The target is endonuclease V from Methanobacterium subterraneum.

Target sequence: MDNRAIAVVVVLQLGDLEILEKRTLPVELFFPYIPGFLGVREADAVISVLNTLEHDFDVLMVNGHGVMHPRGFGLACQVGVLCDVPTIGVAKRLIDGRYIKRATQRHHAIGEFQLITENNNELGAFFKGKYASVEHKMSLKNALDIVEMTSVFKTPEPIRQAYILETETFKQELRGN

Starting minibinder sequence: KKFKVAAAVANPFYYDNGDNSDMSDADQLIYFVKRRRGDDDDDDDDEDDLEDLEEILKEVLKSR

All structures and binding effects here are computed rather than measured, so they may be mistaken.

Trial 1 makes the replacements R37Q/D39R in a binder loop, where R37 grazes the target's E42 and D39 its H65, H69 and I95. Predicted affinity is about the same, and the starting design remains the running best. Q37 brushes target K92 and R39 forms a salt bridge with target E42, though an exposed ion pair may be worth little in competition with water.

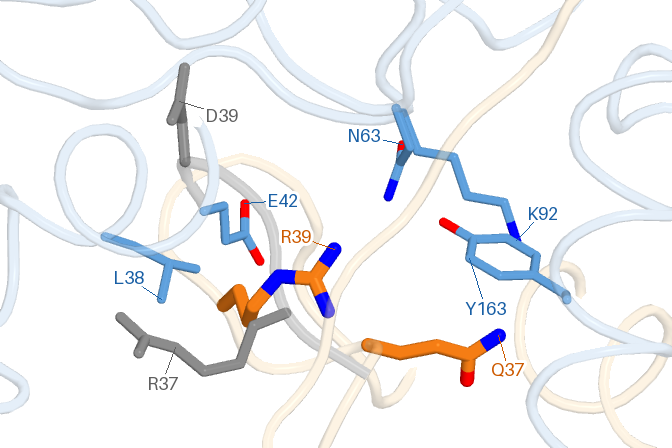
R37Q/D39R near target E42 and K92, with the old binder overlaid on the new pose; old side chains are gray, new ones orange and target residues blue. Each close-up shows one of several predicted models, with close polar atoms joined by dashes; some don't hold up in repeat predictions, and the text doesn't count them.

Trial 2 is A6G/D52L. In the binder's strand, A6 rests against target F57, while D52, in its second helix, hydrogen bonds to target T155. Predicted binding hardly changes, so neither replacement is kept. G6 retains the backbone hydrogen bonds to target V59 and M61 but loses F57, and L52 meets target Y163. The two effects could be small or could cancel.

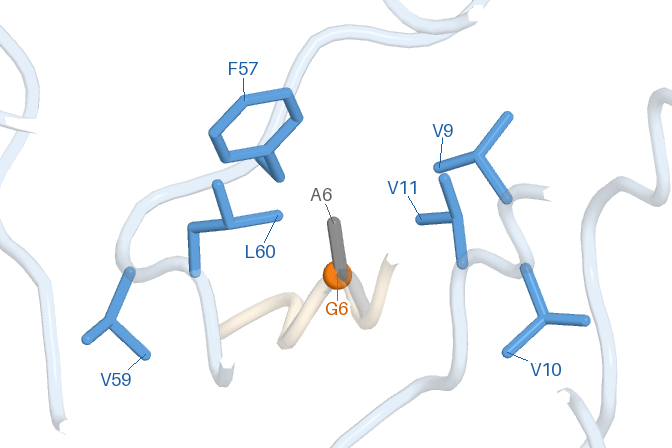
A6G beside target V10, F57, V59 and L60.

Trial 3, D44I/E55F, changes a binder loop residue that skims target R93 and a second-helix residue that leans on target F153. The pair is expected to make little difference and is set aside. I44 finds no lasting partner, while F55 touches both F153 and R160 on the target. Added contact need not mean added predicted affinity.

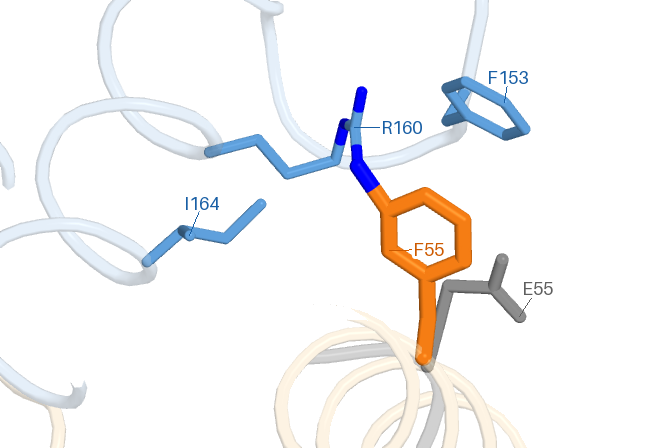
E55F with target F153, R160 and I164.

Trial 4 brings V9T/D42Y. The binder's V9 lies in the strand against target A162, Y163 and E166, and its loop residue D42 has no consistent contact. Predicted affinity increases, making this the running best. T9 keeps the backbone bond to target V8 and the contact with Y163, and now hydrogen bonds to E166. Y42 only brushes target K92, T155 and Y163. Threonine has valine's branched shape but offers a hydroxyl to the nearby carboxylate, a plausible source of the gain, although neither replacement is tested alone.

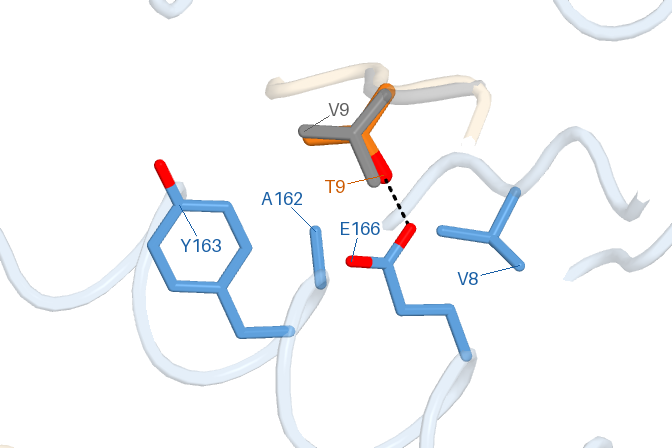
V9T among target V8, A162, Y163 and E166.

Trial 5 tries E59I in the binder's second helix, where the glutamate lies against target I164. Predicted binding is weaker, and E59 stays. Isoleucine touches the same I164, so the greasier side chain finds no new partner. Glutamate's charge may suit this area: it pairs with target R160 in the starting model, though that bridge is absent from the running best.

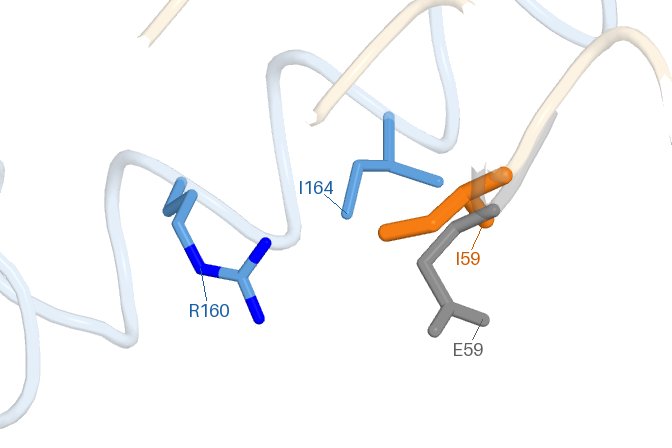
E59I next to target R160 and I164.

Trial 6 is V5L/D48N. Binder strand residue V5 nestles among target L14, V59, M61 and P158, and D48, in the second helix, touches target K154. The pair is predicted to destabilize the complex and is dropped. L5 exchanges target M61 for I146. N48 still touches K154, but the binder's D46 and D49 lose their salt bridges to that lysine. Leucine's lower preference for strands or the disturbed charge pairing could be responsible.

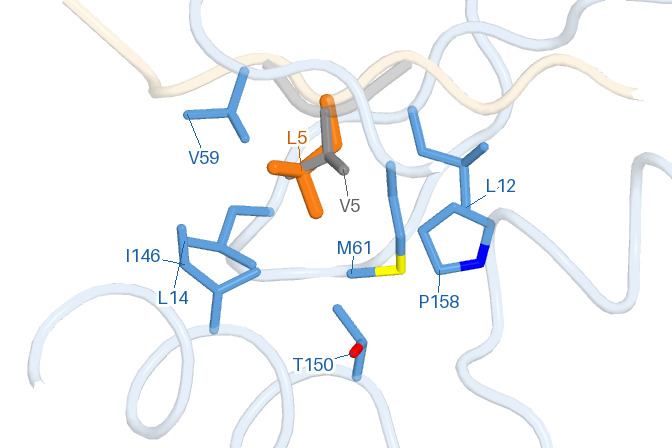
V5L surrounded by target L14, V59, M61, I146 and P158.

Trial 7 combines L29M/D40N. In the binder's first helix, L29 sits against target F170, K171 and L174. Its loop residue D40 hydrogen bonds to target N63, Y163 and the backbone of K92. Predicted affinity decreases sharply, leaving the running best in place. The binder shifts on the target, M29 touches only target T167, and N40 holds no stable contact. Losing the aspartate's hydrogen bonds and losing the leucine's hydrophobic fit are both credible causes, and this trial cannot separate them.

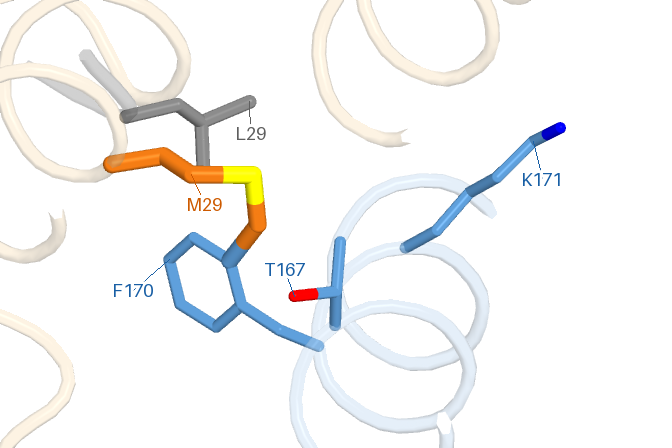
L29M near target T167, F170 and K171, with the old binder superimposed on the new pose.

Trial 8, A10F, enlarges a binder strand residue that touches target A7. Predicted binding stays level, and the alanine is retained. The ring reaches target A5, E42 and A45, so there seems to be room here, but a partly charged surface may offer it little reward.

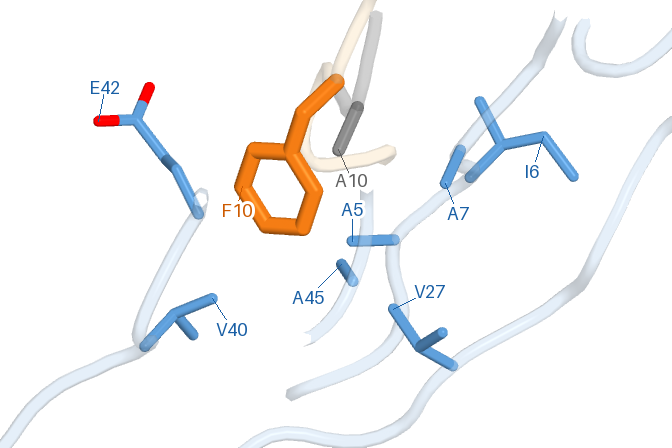
A10F with target A5, A7, E42 and A45.

Trial 9 makes F3I just ahead of the binder's strand, where the ring contacts target L14, D58, V59 and I146. There is no appreciable change in predicted affinity, and F3 remains. Isoleucine keeps the backbone bond to L14 and the contacts with L14 and D58, suggesting that the reach to V59 and I146 is dispensable in this design.

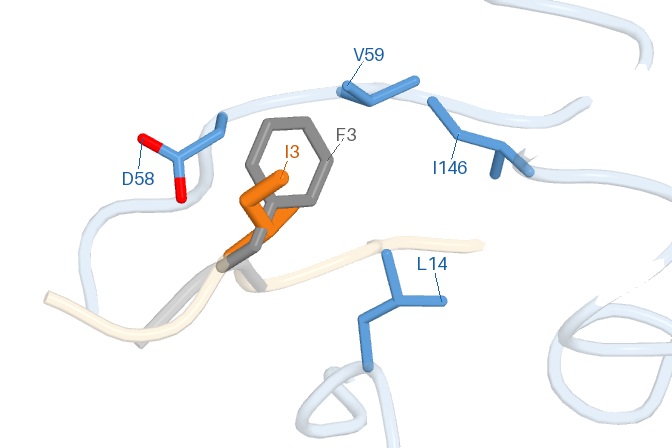
F3I beside target L14, D58, V59 and I146.

Trial 10 is D49Y, at a position in the binder's second helix that forms salt bridges with target K92 and K154. This replacement is expected to hurt and is not adopted. Tyrosine still lies against K92 but can make neither bridge, and binder D46 also loses its bridge to K154, although D48 gains one. A spot between two lysines probably favors a negative charge over an aromatic ring.

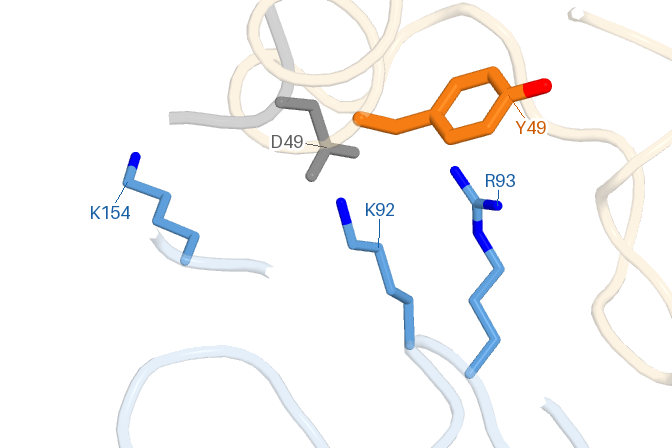
D49Y near target K92, R93 and K154.

Trial 11 returns to the binder's strand with A6I, where alanine touches target F57 and pairs its backbone with target V59 and M61. Predicted binding weakens, so A6 stays. Isoleucine preserves those interactions and adds target V9, V10, V11 and L60. The contacts alone do not explain the loss, but glycine's apparent acceptability in trial 2 fits a tight site that extra bulk would strain.

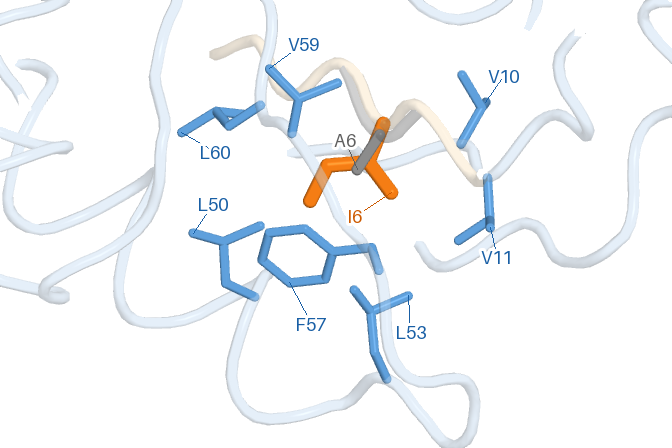
A6I among target V10, V11, F57, V59 and L60.

Trial 12 tests L29F in the binder's first helix, replacing the leucine that meets target F170, K171 and L174. Predicted affinity decreases and the leucine is kept. F29 holds on to K171 alone, while binder Q28 loses target F170 and binder F32 loses target T167. As with methionine earlier, a different hydrophobic side chain fails to reproduce leucine's contacts, which suggests that shape matters here.

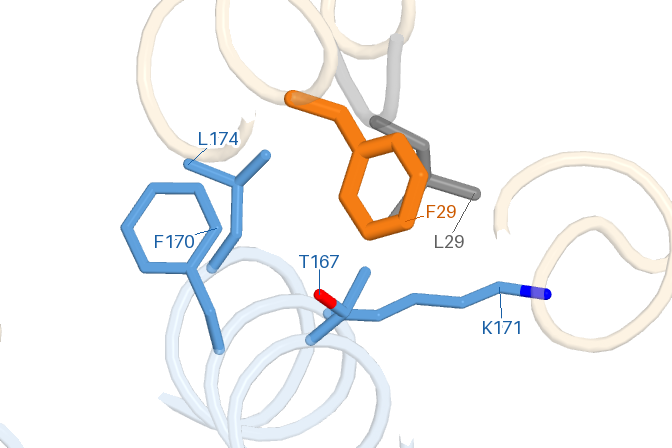
L29F facing target T167, F170, K171 and L174.

Trial 13, E59L, revisits the binder glutamate beside target I164. The replacement is predicted to destabilize the complex and is discarded. L59 makes only glancing contact with target K171, and the binder's E51 and E55 both come away from target F153. With isoleucine and leucine both unfavorable, this position appears to prefer a polar or acidic side chain.

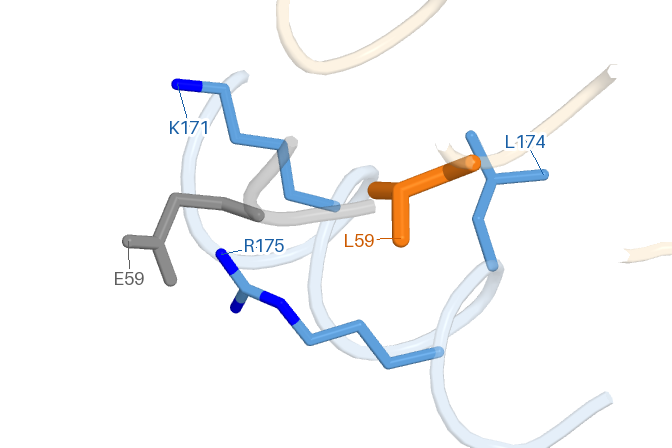
E59L with target K171, L174 and R175, the old binder placed over the new pose.

Trial 14 puts A7M into the binder's strand, where alanine touches target P158 and I159 and bonds to the backbone of target V10. Weaker binding is predicted, and the running best stands. Methionine keeps these contacts and extends to target M61, V62 and N63. Nearby, binder V5 loses target L14 and binder A8 moves from target V46 to L50, so fitting the long side chain may unsettle the strand.

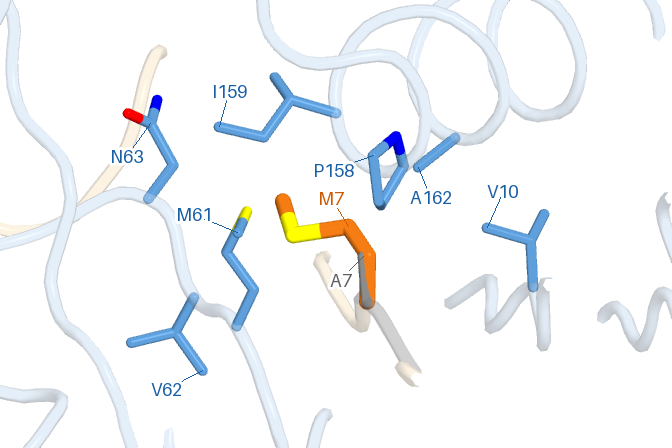
A7M amid target M61, V62, N63, P158 and I159.

Trial 15 is N11E/D25E. Binder strand residue N11 hydrogen bonds to target E166 and pairs its backbone with target I6, while D25, in the first helix, touches target L174. Predicted binding is stronger, and both replacements enter the running best. E25 forms a salt bridge with target R175, and binder S63 gains a hydrogen bond to target K171. E11 keeps its backbone pairing but gives up the bond to E166. Glutamate's extra reach at position 25 is an appealing explanation, but the gain can be assigned only to the pair.

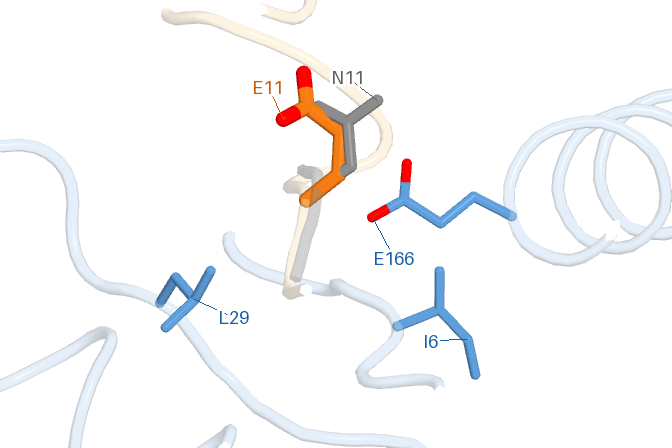
N11E alongside target I6, L29 and E166.

Trial 16 makes E55S in the binder's second helix, at the glutamate resting on target F153. It is predicted to stabilize the complex and is carried forward. Serine still touches F153 and adds a hydrogen bond to target R160, while binder R37 gains a salt bridge with target E42. Phenylalanine also reaches R160 in trial 3, with no predicted benefit for that pair of replacements, so a short, well-placed hydroxyl may count for more than contact alone.

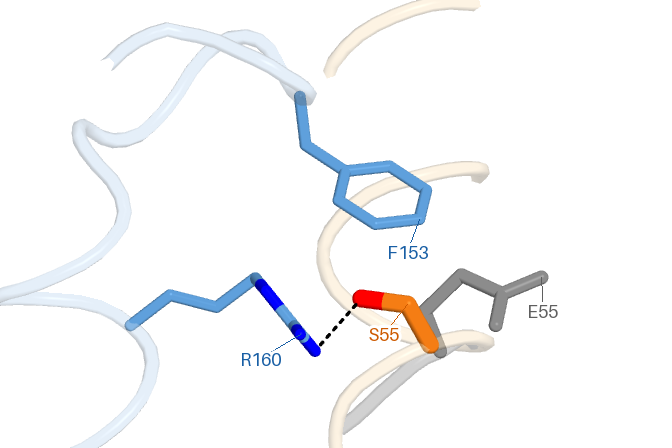
E55S next to target F153 and R160.

Trial 17 joins F3I/R36L. The binder's F3 contacts target L14, D58, V59 and I146, and its loop residue R36 lies against target Y163 and forms a salt bridge with target E166. Predicted affinity decreases greatly, and neither replacement is kept. I3 again lets go of V59 and I146, while L36 touches E166 with no charge to offer it. Since F3I alone is about neutral in trial 9, the lost arginine is the likelier cause, though that comparison uses an earlier running best.

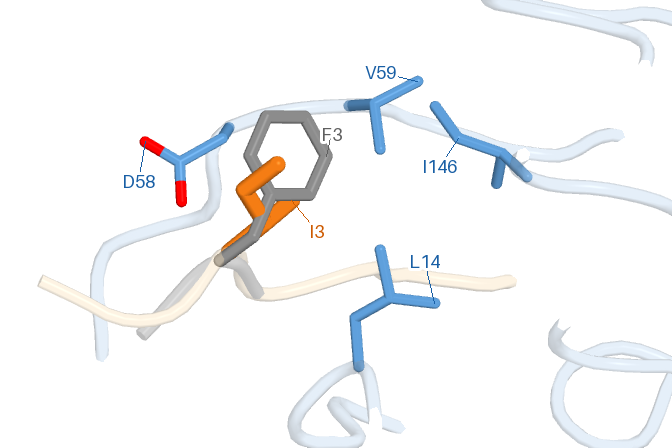
F3I with target L14, D58, V59 and I146.

The best design overall comes from trial 16 and carries V9T/N11E/D25E/D42Y/E55S. Its predicted binding is much stronger than that of the starting design, and its interface is modelled with confidence.

Final sequence: KKFKVAAATAEPFYYDNGDNSDMSEADQLIYFVKRRRGDDDYDDDDEDDLEDLESILKEVLKSR

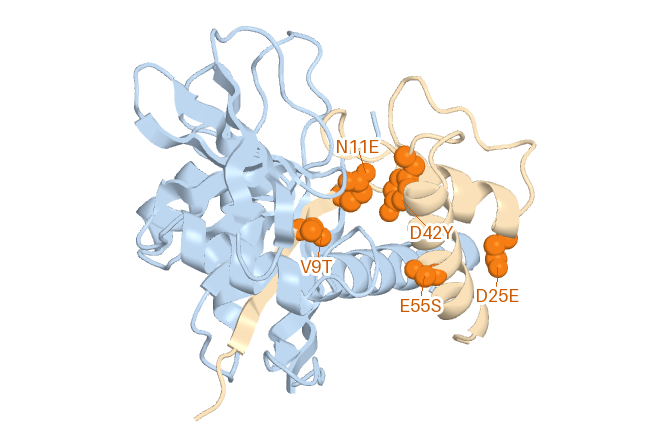
The whole final complex, with the target pale blue, the binder pale orange and side chains that differ from the start shown as orange spheres.

For this target, the predictions favor a binder whose residues 3 to 13 run along the target's strands, making backbone hydrogen bonds to the stretch from R4 to L14 and to D58, V59 and M61. Side chains at binder positions 6 and 7 are best kept small, since bulkier ones add contacts yet lower predicted affinity. Valine at 5 fits a hydrophobic patch, and threonine at 9 offers a hydroxyl to target E166. Positions 3 and 10 seem more forgiving.

Along the target's last helix, the models favor leucine at binder position 29 against F170 and K171, and arginine at 36 opposite E166. The best design also rests its F32 on this helix and sets a glutamate at 25 opposite target R175. Elsewhere, the preferred binder chemistry is polar: aspartate at 49 by target K92 and K154, serine at 55 by target R160, glutamate at 59, and probably aspartate at 40 by target Y163. The predictions argue against crowding the middle of the strand, reshaping the leucine at 29, or trading the charges at 36, 49 and 59 for hydrophobic or aromatic side chains.